# Substitutions in an antibody Fv against a DUF2188 protein

The target is a DUF2188 domain-containing protein from Amycolatopsis.

Target sequence: MAEGDVQTFYSERDGKWKNQVEGRKRASSTSDTKAEAQQAGRELAKNRGVTHVVRKKDGEIAETHDYS

Starting Fv, numbered sequentially along each chain: VH: QVQLQESGPGLVKPSETLSLTCAVSGHSISSGFYWGWIRQPPGRGLEWIGSIFSSGTTYTNPSLKSRATISVDTSKNQFSLKLNSVTAADTAVYYCARLGVVDSSLPYWGQGTLVTVSS VL: DIQLTQSPSFLSASVGDRVTIICRASQGIDYYIAWYQQKPGKAPKLLIYADDYLKSGVPSRFSGSGSGTEFTLTISSLQPEDFATYYCQQGNVRVITFGQGTKVEIK

Here is the predicted structure of the unmutated complex.
């Protein structure tokens, strides 16, 4: 996993699923469900030509997809 | 549940290489987190040395980049630090730790090991 | 290249006091702040992450706040077990920086 990759994860702080570009603080999008966040994250990673990492609520990686 | 334990020589001679290993238990080192090395000279503050992902991707403090090498051995569930050409200034307690997701916090630390650089 | 400066470096306080520790960045930060407590001979313990989120198991008398270049750790009513050194920390996976520490001692 590298700077610029897209992560789909659950924010305990905000109670939301988020997509975030690695190395940035602000989320690129937020969603109430994992499925919605994962779909948005996939499209963002495809458009950026980077890896998409999908995390479980506990932080562990569940899926990795390389769009580079 | 995640436990980290540093190991290695407690005494290293000047100009030689400091070599430490962190054994990870309770979770796989390949579970999707960065793993870090931090040091603290006696009576002084904390200094981040570097971090590594299970793929081998590493980031190192620019002040130490020429001397520090961080590596991972996923088959042993361990990651390691080598610091070349040590001086007395490298005397410190060395900690290994696991980073948090996206926030770079350090929720899990080893107990630390003192490494003294002396003739 | 971001430097964190804590103030004060040393603090003498009584049980029950409200304690405030400031962490100031040399430039605006677009990364999360974390706060740690460290007692002699022990590893640092994470208290607060994501700027202001209290880690599970940490007493509610601890709180974090701030943005931009200035962040604070507040202990609303100092307890005997709170005498320790406190560190702020910022960064991302590429670079992590700690403040120099604030030692809190009993008056």
């Amino acid at each position: 996993m590298a700077e610029g990759d897209v992560q789909t994860f659950y924010s305990e702080r905000d109670g939301k699923w988020k997509n975030q570009v690695e190395g940035r603080k602000r989320a690129s999008s937020t969603s109430d469900t994992k499925a919605e966040a994962q779909q948005a994250g996939r499209e963002l990673a495809k458009n950026r030509g980077v890896t998409h990492v999908v995390r479980k609520k506990d932080g562990e990686i569940a899926e990795t997809h390389d769009y580079s | 549940q995640v436990q980290l334990q540093e190991s290695g020589p407690g005494l290293v001679k000047p100009s030689e290489t400091l070599s430490l290993t962190c054994a990870v238990s309770g979770h796989s080192i390949s579970s999707g987190f960065y793993w870090g090395w931090i040091r603290q000279p006696p009576g002084r503050g904390l200094e981040w040395i570097g971090s590594i992902f299970s793929s081998g991707t590493t980031y190192t403090n620019p002040s130490l980049k020429s001397r520090a090498t961080i590596s991972v051995d996923t088959s042993k569930n361990q990651f390691s630090l080598k610091l070349n050409s040590v001086t007395a200034a490298d005397t410190a307690v060395y900690y290994c730790a696991r980073l948090g997701v996206v926030d770079s916090s350090l929720p899990y630390w080893g107990q630390g090991t003192l490494v003294t650089v002396s003739s | 290249d971001i430097q964190l400066t804590q103030s004060p470096s040393f603090l003498s306080a009584s049980v029950g006091d409200r304690v405030t520790i400031i962490c100031r960045a040399s430039q605006g930060i677009d990364y999360y702040i974390a706060w740690y407590q460290q007692k002699p001979g022990k590893a640092p313990k994470l208290l607060i992450y994501a700027d202001d989120y209290l880690k599970s198991g940490v007493p509610s008398r601890f709180s974090g706040s701030g943005s931009g270049t200035e962040f604070t750790l507040t202990i609303s009513s100092l307890q005997p077990e709170d005498f320790a050194t406190y560190y702020c920390q910022q960064g991302n996976v590429r670079v992590i920086t700690f403040g120099q520490g604030t030692k809190v001692e009993i008056k």

All structures and outcomes below come from a structural model and are plausible predictions that no experiment has verified.

## 1. Heavy-chain F33N

Heavy-chain F33, in CDR-H1, rests against target G59 and E60. Computationally, the F33N mutant binds far worse than the starting design and is dropped. The model cannot place it reliably, probably because a small polar amide cannot replace the ring's broad contact with this target loop.

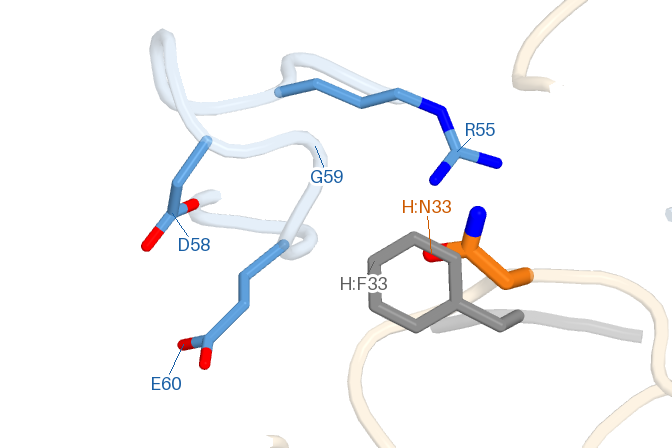
Heavy-chain F33N near target R55, D58, G59 and E60, with the old side chain gray, the new one orange and target residues blue. In every panel, a dashed line is a polar contact in that particular model; a bond that most other predictions lack is treated as absent in the text.

## 2. Light-chain Y53W

Light-chain Y53, in CDR-L2, lies against target E12 and R13. With Y53W, the predicted verdict is little change, so tyrosine stays. The tryptophan contacts only R13, suggesting that either aromatic ring can serve beside the arginine.

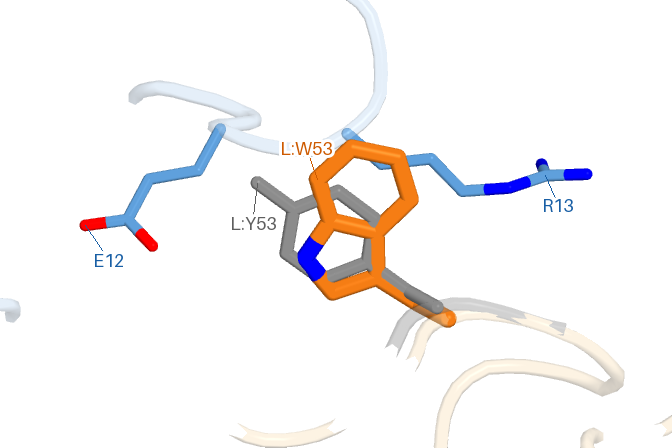
Light-chain Y53W with target E12 and R13.

## 3. Heavy-chain P107K

Heavy-chain P107, in CDR-H3, has no persistent contact with the target. P107K improves predicted affinity, and this mutant becomes the best design so far. The lysine also stays clear of the target, but light-chain R94 gains a salt bridge to target E22 as light-chain V93 withdraws from it. The benefit appears indirect, perhaps because removing proline lets the loops resettle.

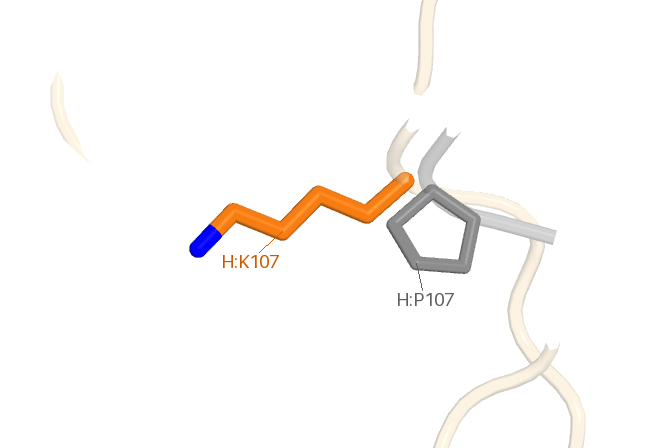
Heavy-chain P107K, with no target residue close enough to draw.

## 4. Heavy-chain S31I

Heavy-chain S31, in CDR-H1, touches target E60 and forms a backbone-to-backbone hydrogen bond with target I61. If S31I is made, the binder is expected to bind worse, so serine stays. Both contacts survive, but heavy-chain H27 no longer lies against E60, and heavy-chain V101 shifts from target G59 to F9. The bulky, nonpolar isoleucine may crowd the glutamate.

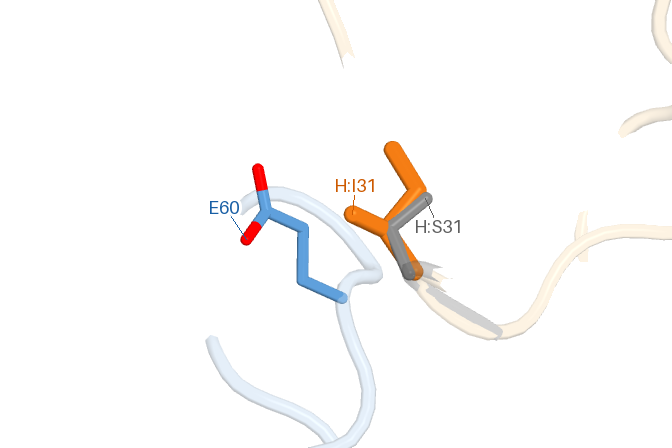
Heavy-chain S31I with target E60.

## 5. Heavy-chain F53G and light-chain R94Q

Heavy-chain F53, in CDR-H2, contacts target M1, while light-chain R94, in CDR-L3, forms salt bridges with target E3 and E22. F53G/R94Q leaves the modelled hold far looser and is discarded. The glycine loses M1, and the neutral glutamine only grazes E3. Losing either the hydrophobic contact or the charge pairing could be responsible.

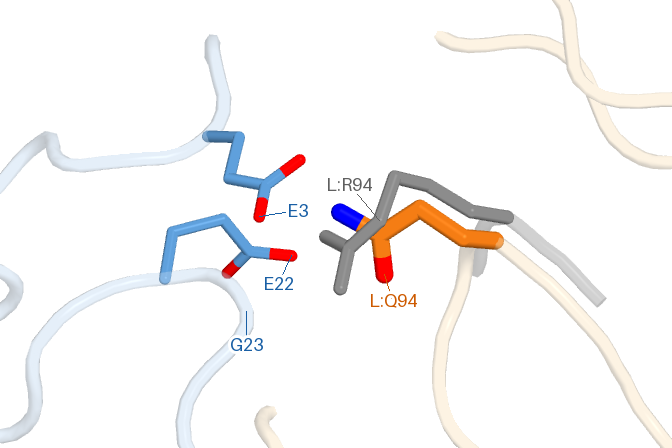
Light-chain R94Q with target E3, E22 and G23.

## 6. Heavy-chain V101W and light-chain D30W

Heavy-chain V101, in CDR-H3, contacts target R55 and G59; light-chain D30, in CDR-L1, brushes target K25. In the calculations, V101W/D30W compares unfavorably with the best design so far and is dropped. W101 adds contact with target F9 and D58 and a backbone hydrogen bond to target Q7, but heavy-chain V102 loses target Q20. W30 still only brushes K25. Crowding at 101 or the lost charge at 30 may outweigh the added contacts.

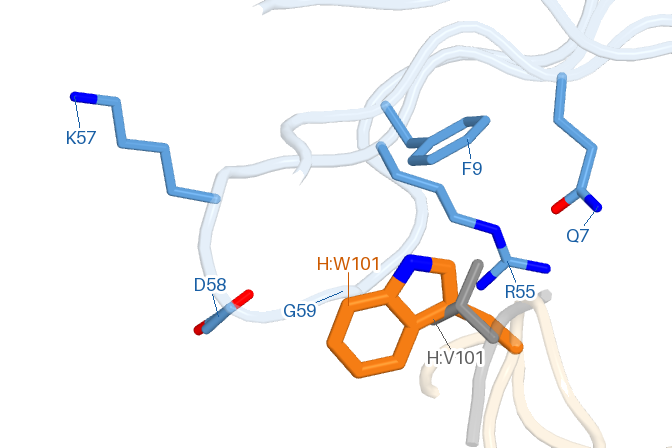
Heavy-chain V101W with target Q7, F9, R55, K57, D58 and G59.

## 7. Light-chain D30Y

Light-chain D30, at the fringe of target K25, is now changed alone. The predicted verdict on D30Y is impaired binding, so aspartate stays. The tyrosine hardly reaches K25, and heavy-chain V101 loses target G59. As with W30, a neutral ring may forfeit attraction to the lysine, which can act without close contact.

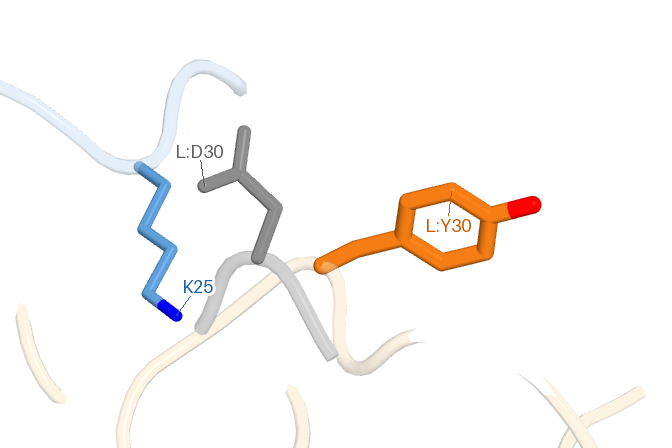
Light-chain D30Y with target K25.

## 8. Heavy-chain G32T and light-chain D30A

Heavy-chain G32, in CDR-H1, hydrogen-bonds through its backbone to target R55, and light-chain D30 skims target K25. G32T/D30A greatly weakens predicted affinity and is discarded. No reliable complex emerges. Threonine may not fit where glycine allows a close backbone approach, although the lost aspartate could also contribute.

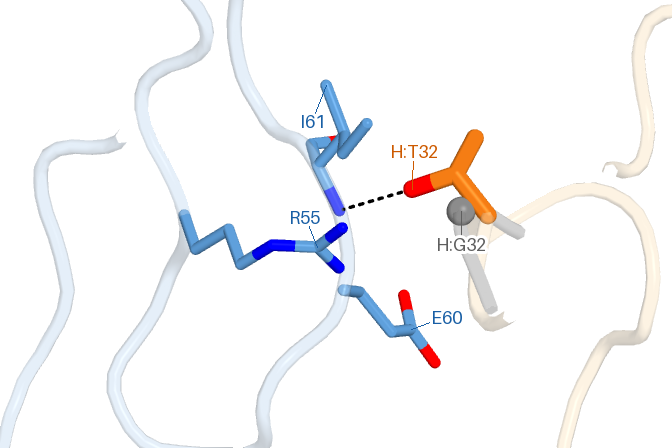
Heavy-chain G32T with target R55, E60 and I61.

## 9. Light-chain D30N/D51L

Light-chain D51, in CDR-L2, forms a salt bridge with target K25, which light-chain D30 also approaches. With D30N/D51L, the binder is expected to bind far worse, so both aspartates stay. Its position on the target is uncertain. Stripping negative charge from around K25 is a likely cause, though neither substitution is tested alone.

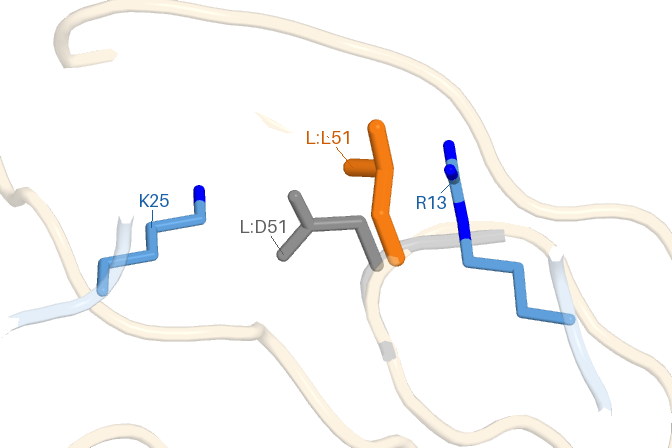
Light-chain D51L, laid onto the earlier design's pose, with target R13 and K25.

## 10. Light-chain V93L

Light-chain V93, in CDR-L3, makes only glancing contact with target E22. V93L leaves the predicted hold about as it was and is not adopted. The leucine reaches target E3 and G23, and light-chain Y32 and Y53 gain hydrogen bonds to the target backbone. However, light-chain A50 loses target R13, and light-chain R94 sits less closely against E3. The gains and losses seem to cancel.

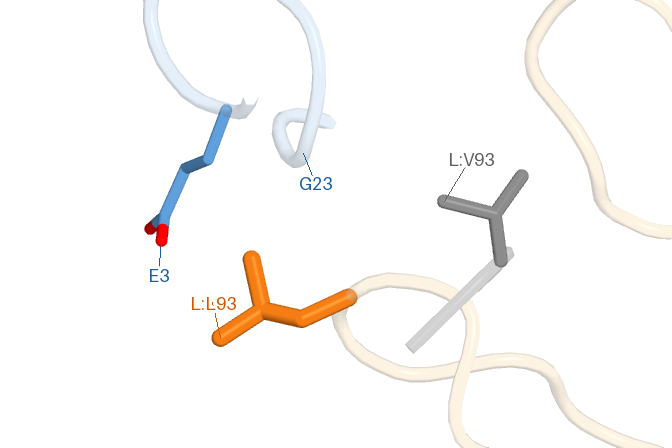
Light-chain V93L with target E3 and G23, the old binder laid onto the new pose.

## 11. Light-chain Y49A

Light-chain Y49, a framework residue, hydrogen-bonds to target E12. Computationally, the Y49A mutant binds far worse than the best design so far and is dropped. Alanine cannot reach E12, and neighboring light-chain A50 loses its contact with target R13, including a backbone hydrogen bond. The tyrosine probably helps hold this target loop against CDR-L2.

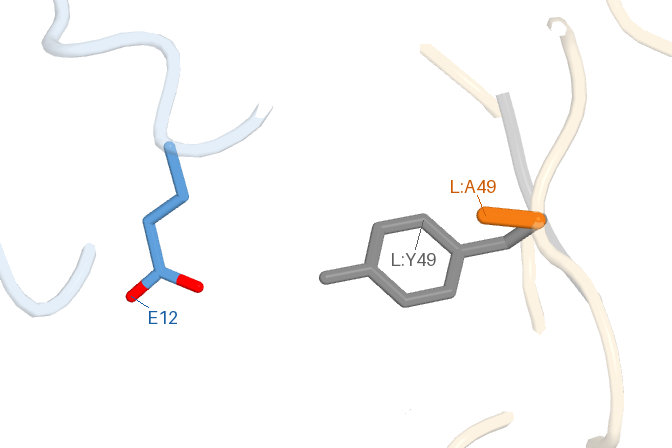
Light-chain Y49A with target E12.

## 12. Light-chain G91A

Light-chain G91, in CDR-L3, makes no lasting target contact. If G91A is introduced, the predicted verdict is improvement, and this becomes the best design so far. The alanine also sits apart from the target. Heavy-chain V101, however, trades target G59 for F9 and gains a backbone hydrogen bond to target Q7, while light-chain V93 replaces R94 in lying against target E3. The added methyl group may steady the adjoining loops.

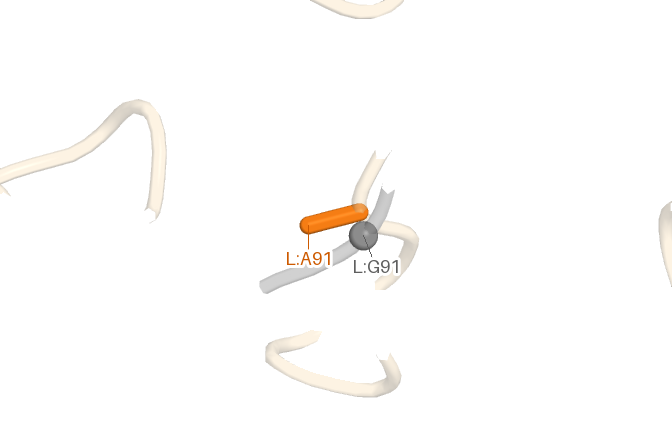
Light-chain G91A, with no target residue close enough to draw.

## 13. Light-chain V95G

Light-chain V95, also in CDR-L3, does not consistently touch the target. V95G weakens predicted affinity, so valine stays. Light-chain V93 loses target E3 and G23, and heavy-chain V101 loses its bond to target Q7, although heavy-chain T57 gains one to the backbone of target M1. Glycine probably makes the loop too flexible.

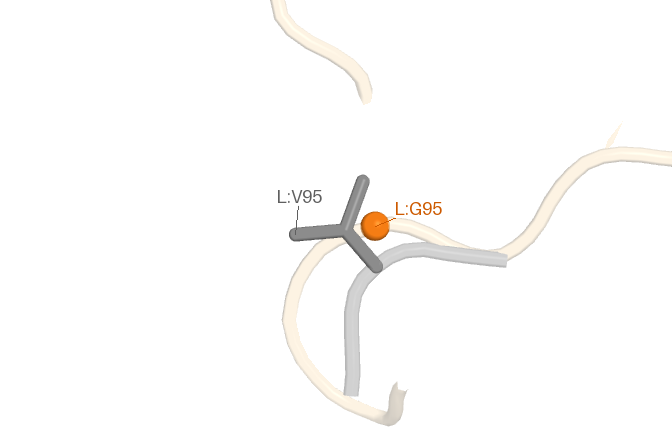
Light-chain V95G, with no target residue close enough to draw.

## 14. Heavy-chain V102S

Heavy-chain V102, in CDR-H3, contacts target F9 and Q20. With V102S, the binder is expected to bind about equally well, and the substitution is not kept. Serine retains F9 but loses Q20, while heavy-chain V101 regains target G59. The Q20 contact appears dispensable.

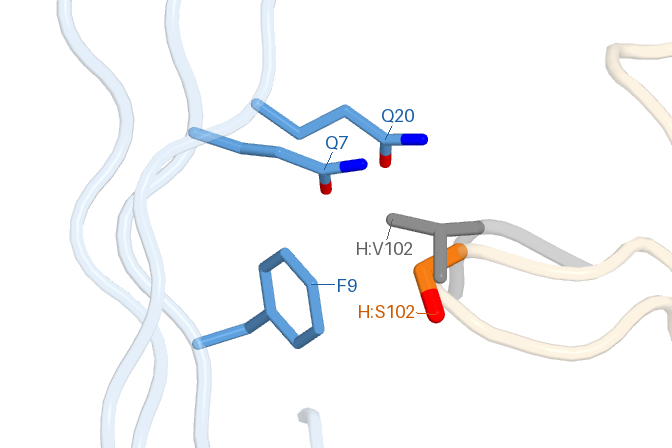
Heavy-chain V102S with target Q7, F9 and Q20.

## 15. Heavy-chain V102Y and light-chain Y32W

Heavy-chain V102 meets target F9 and Q20, while light-chain Y32, in CDR-L1, has no stable target contact at this stage. V102Y/Y32W tightens the modelled hold, giving a new best design so far. Y102 keeps only F9, W32 lies against target R13 and K25, and light-chain Y31 gains a hydrogen bond to the backbone of target G23. A broad indole suits long, positively charged side chains, and tyrosine suits the F9 ring, but their separate contributions are unknown.

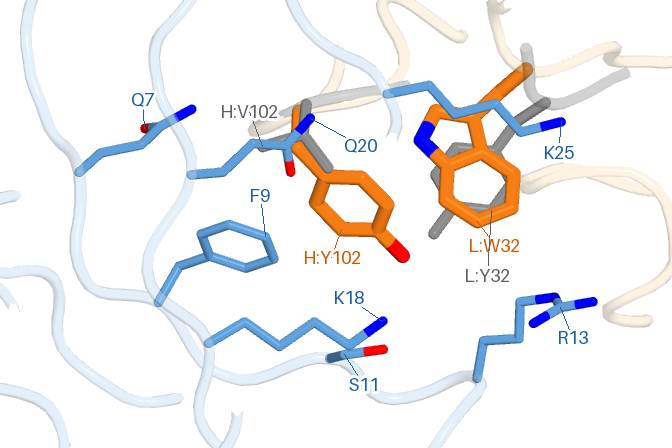
Heavy-chain V102Y and light-chain Y32W with target Q7, F9, S11, R13, K18, Q20 and K25.

## 16. Heavy-chain F33Y/T57S

Heavy-chain F33 rests against target G59 and E60, and heavy-chain T57, in CDR-H2, grazes target M1. In the model, F33Y/T57S binds far worse than the best design so far and is dropped. Y33 hydrogen-bonds to the backbone of target D58 but loses E60, S57 leaves M1, and light-chain Y31 loses target G23. Together with F33N, this suggests that position 33 favors a nonpolar ring, although T57S may share the blame.

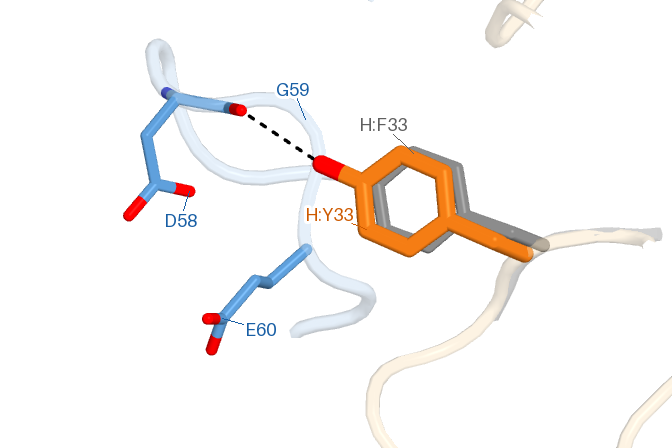
Heavy-chain F33Y with target D58, G59 and E60.

## The best design and what the target favors

The best design is mutant 15, which carries heavy-chain V102Y/P107K and light-chain Y32W/G91A. It is predicted to bind far better than the starting design, and its interface is modelled with confidence.

Final sequence: VH: QVQLQESGPGLVKPSETLSLTCAVSGHSISSGFYWGWIRQPPGRGLEWIGSIFSSGTTYTNPSLKSRATISVDTSKNQFSLKLNSVTAADTAVYYCARLGVYDSSLKYWGQGTLVTVSS VL: DIQLTQSPSFLSASVGDRVTIICRASQGIDYWIAWYQQKPGKAPKLLIYADDYLKSGVPSRFSGSGSGTEFTLTISSLQPEDFATYYCQQANVRVITFGQGTKVEIK

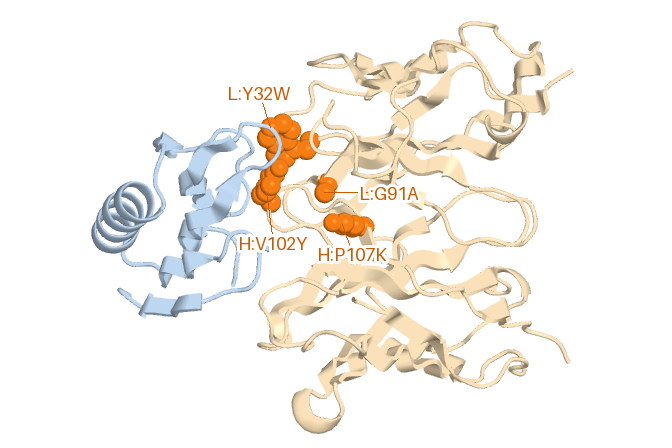
The final complex, with the target pale blue, the binder pale orange and side chains that differ from the start as orange spheres.

Against the target segment from R55 to I61, the predictions favor phenylalanine at heavy-chain 33, serine at 31 and probably glycine at 32. Heavy-chain V101 and Y102 cover target F9, with position 102 tolerating different sizes, and heavy-chain F53 covers target M1.

On the light chain, the predictions favor Y49 bonding to target E12, aromatic rings at 32 and 53 beside target R13, and complementary charges: D30 and D51 near target K25, D52 at R13, and R94 at target E22. Support for several of these comes only from contacts or paired substitutions. Away from direct contact, the model prefers heavy-chain K107 and light-chain A91 and V95.

The predictions argue against neutralizing the charged partners, shrinking heavy-chain F33 or light-chain Y49, adding bulk at heavy-chain 31 or 32, and placing glycine at light-chain 91 or 95.